# Tuning an antibody interface against YeaI

The target was inner membrane protein YeaI from Clostridium scindens, possibly a single domain of it: MAYKDLLTGLSTRNELEDFMSSHLKNGYSGMLLEIDIHDFRGINLKYGYQMGDRLLKRVAQIAEKMAEGCGVAARIGLDIFAIFFTEEAKREQVYQDYNNKARN

The starting antibody Fv, with heavy (HC) and light (LC) chains each numbered sequentially: VH: QVQLLESGGKLVKPGGSLRLSCAASGFTFSKYDMIWIRQAPGKGLEWISYISRSGGTTIYADSLMGRFTISRDNAKNSLYLQMNSLRTEDTAVYYCARTNAIYVNGELALLWIDHWGQGTLVTVSS VL: DIVMTQSPLSLPVTPGEPASISCRSSQSLEFFPGLISLEWYLQKPGQSPQLLIYLVDLRFSGVPDRFSGSGSGTDFTLKISRVEAEDAGVYYCMQSIGGRITFGGGTKVEIK

Co-folded model of the target and the binder:
């Protein structure tokens, strides 16, 4: 059964939630990272859905690449993406990169 | 039609103060992060300040040394820049600008400017 | 602060010829691998700047196909495949990592 977002090919919110619940219920840990585009509705209204779709696909490609081999990437809303990292080494790398960039 | 209209630019003596306004129309102002950018005559673009859509977060260029204050009034669809202790180096066209942004875990990661105002000229001279 | 260095400062171009503008940053502009804060703006004579390209290579609404962006890390390029008279103006690159914005010094494209 295909659980994928039609535009981006990423997992859906329900697929991500099921994966996280199973992973955590089995005693493993993870790190959730949320990416949202603001204000995406305004982009569609002013510039049309083609431009908005290109931006969504770009962010989806980034999320998918970051999750490859170490987690799951999903589109969980119109303009919201999530990556759930399961591999400890990748989680640590992402955590350090995020702190260095976002906290400066 | 998205429009940003700056006003309040005029001739001011060094040490003086001036408040710039930016009137927004054609979009839901309260949904957008906003910035001020200036351009000295014949020079490049210099970022001044950022304010989040709620007004809860502000960021300033270090070069301003606390002399400028960004604010917004979402009920009036207006963005403001209070400029104090003005210097001749502050002479510039001042632009307000609307941004789109990517947030990661609720914090601003990066932005781009999708609409610029026309600019208002501030001249600081004795 | 992240320093953005553009080259050349002035670029005279014959109509119909290609143009290439370089922008280099003092630090990586990757917030995450693949998520890169790099934009290009054009300021035509007498006008406010306008967005051409965002996130390295995404063309903004209404921007012609002759404009393309590329790059990664600290080294970025804007290309115009065949320059037209309306492309004259000053081109600026920009980064905004963590909400702290810096612009390149600008590249003036002049039509010969």

All structures and binding outcomes described here were computed predictions, not measurements.

## The light-chain loops and HC position 100

The first mutant, LC Phe32→Leu, replaced a CDR-L1 ring that lay against target Leu33, Met66 and Tyr98. It was predicted to bind better and became the reference, the design to build on and compare against. Leucine kept the contact with target Met66, which LC Pro33 now also reached. A smaller hydrophobic side chain may have let the loop settle closer.

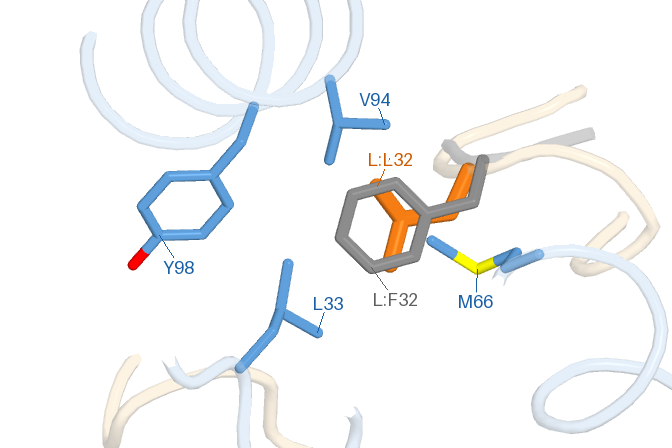
LC Phe32→Leu near target Leu33, Met66, Val94 and Tyr98, with the old side chain gray, the new one orange and target residues blue. Here and below, any dashes link polar atoms that lie close in one sampled model; the text follows the consensus of the predictions, so the two can differ.

LC Phe31→Tyr/Leu58→Ile altered a ring touching target Lys101 and a CDR-L2 leucine touching target Leu55 and Arg58. The pair ranked lower and was dropped. Tyrosine added target Tyr98, but isoleucine lost Leu55, and HC hydrogen bonds to target His38 and Tyr47 disappeared. These losses may have outweighed the added aromatic contact.

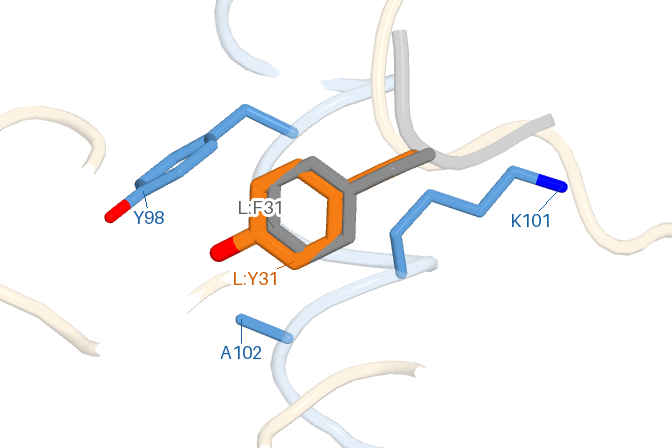
LC Phe31→Tyr near target Tyr98, Lys101 and Ala102.

HC Asn100→Ile/LC Phe31→Asp changed that same ring along with a CDR-H3 asparagine that touched target Ile43 and hydrogen-bonded to Tyr47. A predicted gain made this the new reference. Isoleucine stayed against target Ile43, while aspartate only grazed Tyr98 and Lys101. LC Glu30 gained a salt bridge to target Lys65, although HC hydrogen bonds to target Lys46 and Tyr47 were lost. Isoleucine plausibly suited its nonpolar neighbor, and aspartate the nearby lysines, but neither could be credited alone.

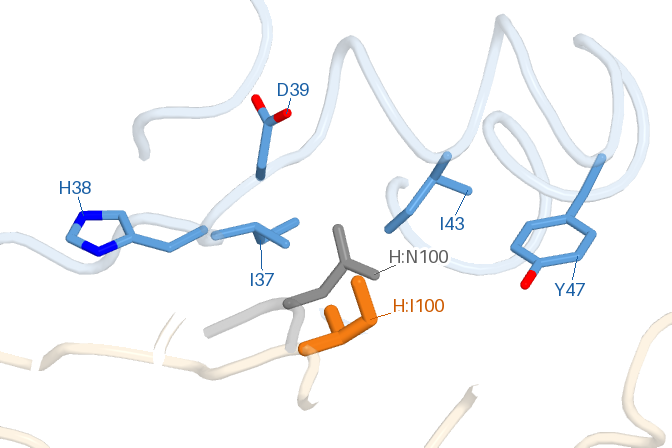
HC Asn100→Ile near target Ile37, His38, Asp39, Ile43 and Tyr47.

LC Leu58→Ile was next tried alone, at a leucine now resting on target Arg58. It was expected to hurt binding and was set aside. Isoleucine kept that contact and LC Asp31 gained one with target Tyr98, so the contacts did not explain the result.

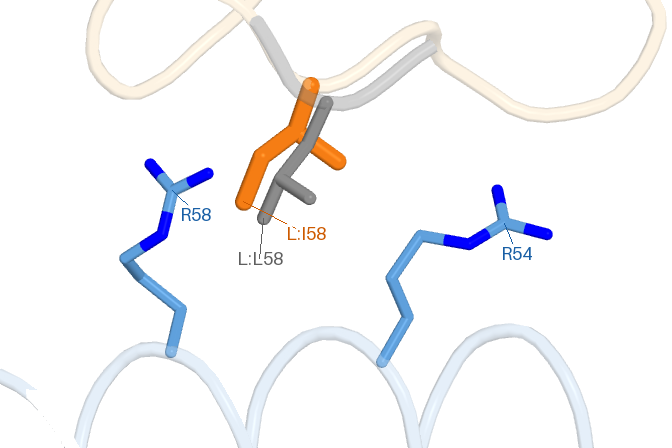
LC Leu58→Ile beside target Arg54 and Arg58.

LC Glu30→Gln neutralized the acid paired with target Lys65. The mutant was predicted to bind worse, so glutamate stayed. Glutamine found no stable partner, and LC Pro33 also lost touch with that lysine. Because glutamine and glutamate are similar in size, charge was probably what mattered.

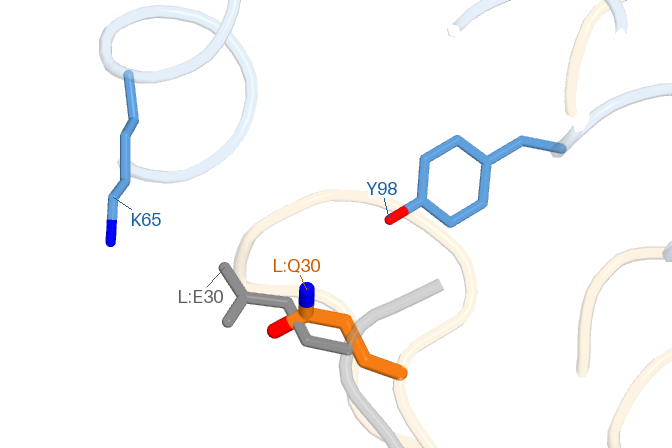
LC Glu30→Gln with target Lys65 and Tyr98.

## Around target Tyr98 and Lys101

LC Gly98→Glu put an acid at a CDR-L3 position that had only brushed target Lys101. Predicted binding was essentially unchanged, and the reference stood. Glutamate formed a salt bridge with that lysine, while HC Val104 lost contact with target Tyr98. The two may have cancelled, or the bridge may have barely repaid the cost of shedding water.

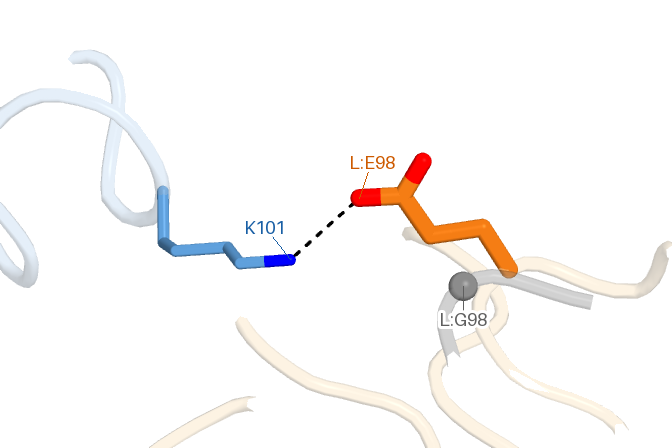
LC Gly98→Glu beside target Lys101.

HC Leu108→Val/LC Asp31→Phe replaced two residues at the fringe of target Lys101, the aspartate also skimming Tyr98. The result was a predicted loss, and neither was kept. The restored ring lay against target Tyr98, Lys101 and Ala102, but LC Glu30 and Pro33 let go of target Lys65. The ring may have drawn the loop away from that lysine, though valine could also have contributed.

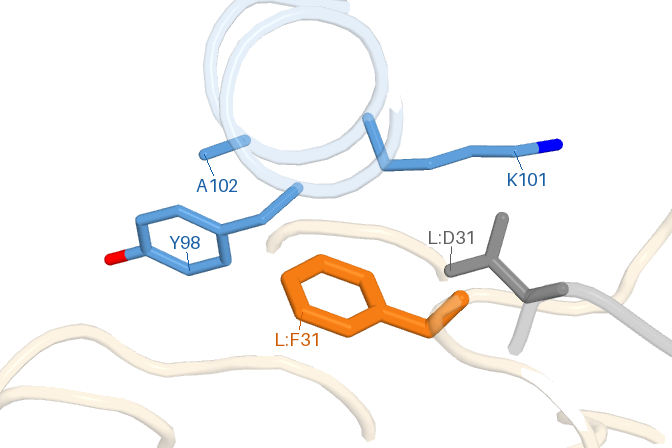
LC Asp31→Phe near target Tyr98, Lys101 and Ala102.

HC Leu108→Met changed only the CDR-H3 residue that grazed target Lys101. It ranked about level with the reference and was not adopted. Methionine made no lasting contact, suggesting that this position contributed little.

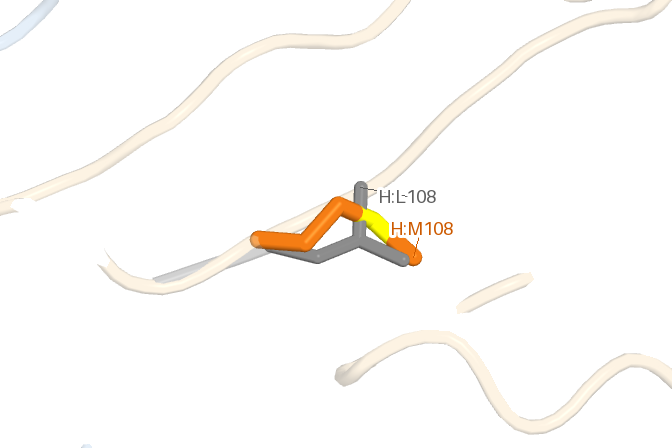
HC Leu108→Met, with no target residue close enough to draw.

HC Val104→Leu/LC Leu32→Asn altered two residues on one hydrophobic patch: valine touched target Leu33 and Tyr98, and leucine touched Met66, Val94 and Tyr98. The pair was predicted to diminish binding sharply and was discarded. HC Leu104 shifted to target Ile35, LC Asn32 held no steady contact, and the LC Glu30 salt bridge broke. Extra bulk at one site, polarity at the other, or both probably spoiled the fit.

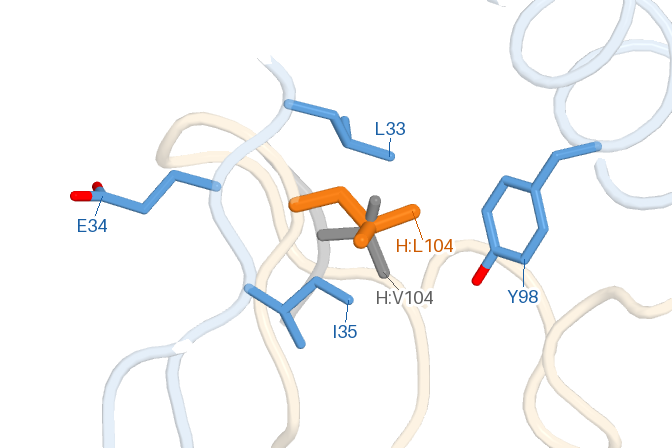
HC Val104→Leu among target Leu33, Glu34, Ile35 and Tyr98.

## The helical face from target Tyr47 to Met66 and the nearby strand

LC Leu58→Val/Phe60→Ala shortened two CDR-L2 residues, the first touching target Arg58 and the second Tyr47 and Met51. This mutant ranked lower and was left behind. Valine reached target Arg54 and Arg58, but alanine had no stable partner, and the LC Glu30 salt bridge was lost. Removing the ring's broad nonpolar surface was a plausible cause, though not an isolated one.

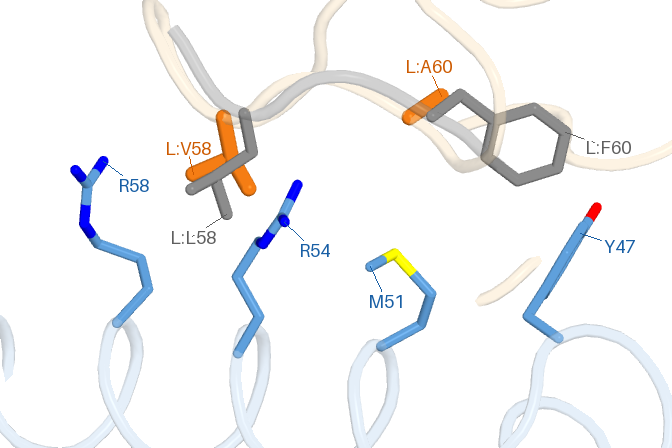
LC Leu58→Val/Phe60→Ala with target Tyr47, Met51, Arg54 and Arg58.

LC Leu35→Pro replaced a CDR-L1 side chain lying on target Ile62 and Met66. A large predicted loss ruled it out. Proline kept only Ile62, and LC Leu32 also came off target Met66. Proline's short reach and constrained backbone likely rearranged the loop, with new contacts elsewhere failing to compensate.

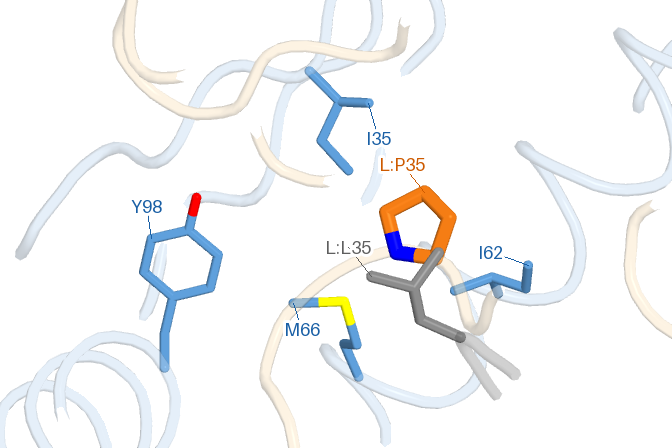
LC Leu35→Pro near target Ile35, Ile62, Met66 and Tyr98.

HC Tyr103→Leu/LC Tyr54→Ser exchanged two tyrosines. The first touched target His38 and formed a backbone hydrogen bond with Asp36; the second, in the framework, touched target Met51. The pair was predicted to boost binding and became the reference. Leucine preserved both interactions, while serine made no steady contact. HC Asp114 traded its earlier hydrogen bond to target Tyr47 for backbone-mediated bonds with Lys46 and Tyr47, and HC His115 bonded to target Lys46. Less bulk may have let this region seat better, but the two contributions could not be separated.

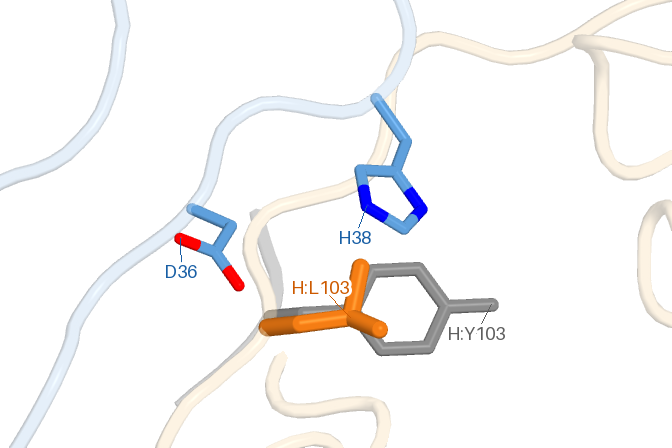
HC Tyr103→Leu beside target Asp36 and His38.

## Light-chain contacts with target Met66, Tyr98 and Tyr47

LC Pro33→Trp/Phe60→Met changed a proline on target Met66 and a ring spanning target Ile43, Tyr47 and Met51. It was expected to hurt binding and was not retained. Tryptophan spread over target Leu33, Met66, Val94 and Tyr98, but LC Leu32 and Leu35 lost target Met66, and HC Val104 lost target Tyr98. LC Met60 missed target Ile43. The large indole seemed to gain its contacts by displacing its neighbors.

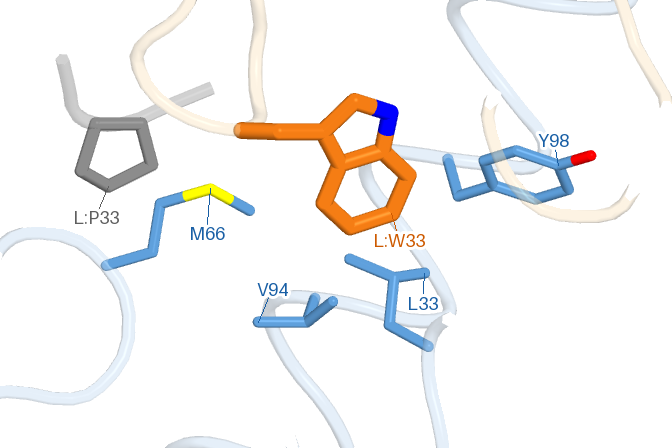
LC Pro33→Trp near target Leu33, Met66, Val94 and Tyr98, with the old binder overlaid on the new pose.

LC Leu35→Gly removed the side chain covering target Ile62 and Met66. The mutant was predicted to bind far worse, so leucine remained. Glycine had no stable contact, and neighboring loop residues changed partners. Together with the proline result, this suggested that leucine's hydrophobic reach anchored CDR-L1.

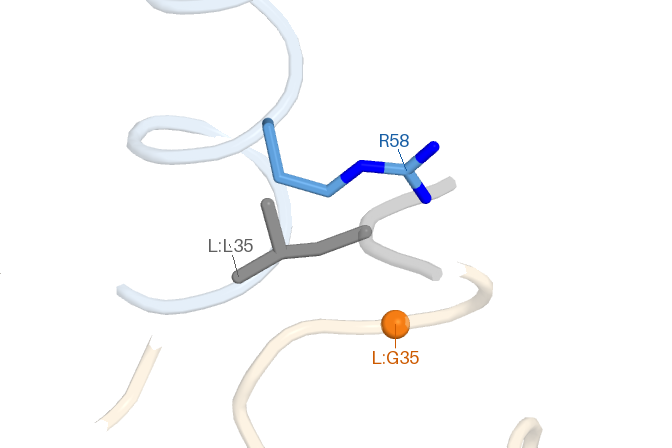
LC Leu35→Gly with target Arg58, the old binder overlaid on the new pose.

LC Asp31→Arg/Gly98→Gln altered two peripheral residues, one skimming target Tyr98 and Lys101, the other Ala102. The ranking hardly moved, and the reference was unchanged. Arginine leaned on target Tyr98, while glutamine found no partner. Tolerance of this charge reversal argued against a strict need for an acid at LC position 31.

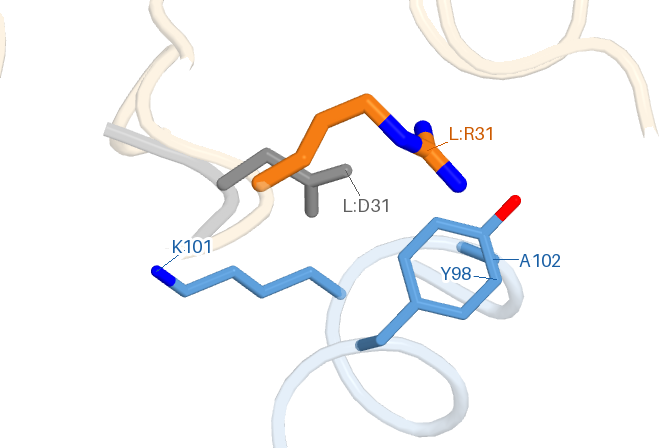
LC Asp31→Arg near target Tyr98, Lys101 and Ala102.

LC Pro33→Ser/Phe60→Ala again replaced the proline on target Met66 and the ring across target Ile43, Tyr47 and Met51. It ranked far lower and was rejected. Both new residues made only glancing contact, LC Leu32 and Leu35 lost target Met66, and LC Ser61 lost its hydrogen bond to the backbone of target Tyr47. Two hydrophobic patches had probably loosened at once.

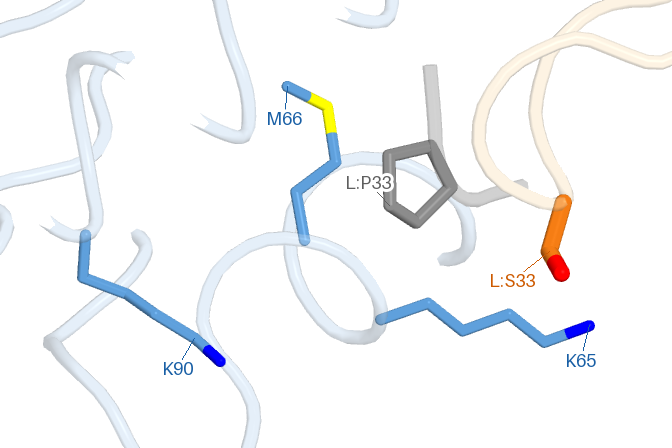
LC Pro33→Ser near target Lys65, Met66 and Lys90.

## The whole interface

The best design carried HC Asn100→Ile/Tyr103→Leu and LC Phe31→Asp/Phe32→Leu/Tyr54→Ser. It ranked far higher than the start, and its interface was modelled with confidence.

Its sequence was: VH: QVQLLESGGKLVKPGGSLRLSCAASGFTFSKYDMIWIRQAPGKGLEWISYISRSGGTTIYADSLMGRFTISRDNAKNSLYLQMNSLRTEDTAVYYCARTIAILVNGELALLWIDHWGQGTLVTVSS VL: DIVMTQSPLSLPVTPGEPASISCRSSQSLEDLPGLISLEWYLQKPGQSPQLLISLVDLRFSGVPDRFSGSGSGTDFTLKISRVEAEDAGVYYCMQSIGGRITFGGGTKVEIK

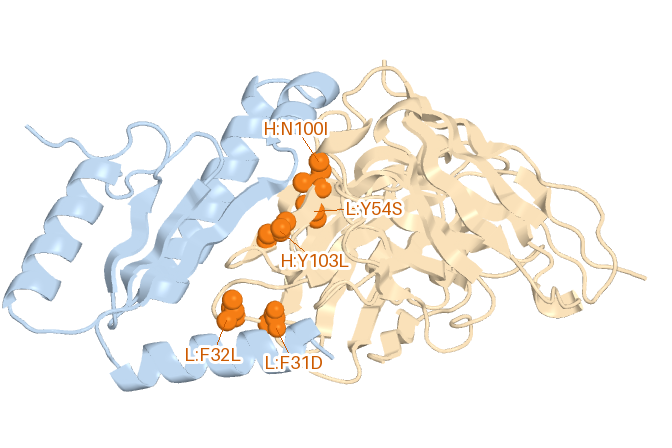
The final complex, with the target pale blue, the binder pale orange and side chains that differ from the start as orange spheres.

The predictions favored a CDR-H3 whose backbone, at HC positions 101, 103 and 105, paired with target His38, Asp36 and Glu34. Medium-sized aliphatic side chains at HC 100, 103 and 104 accompanied that pairing, although none was tested alone.

On the light chain, the clearest preferences were for leucine at LC 35, against target Ile62 and Met66, and leucine over phenylalanine at LC 32. The models also favored leucine at LC 58 and an acid at LC 30, although the latter's salt bridge was absent from the final interface. Paired substitutions supported keeping LC Pro33 on target Met66 and LC Phe60 across target Ile43, Tyr47 and Met51.

The predictions argued against stripping these hydrophobic anchors, making them polar or crowding CDR-L1 with aromatic rings. Extra contacts from LC 31 or 98 around target Tyr98 and Lys101 brought no predicted gain in the mutants that made them.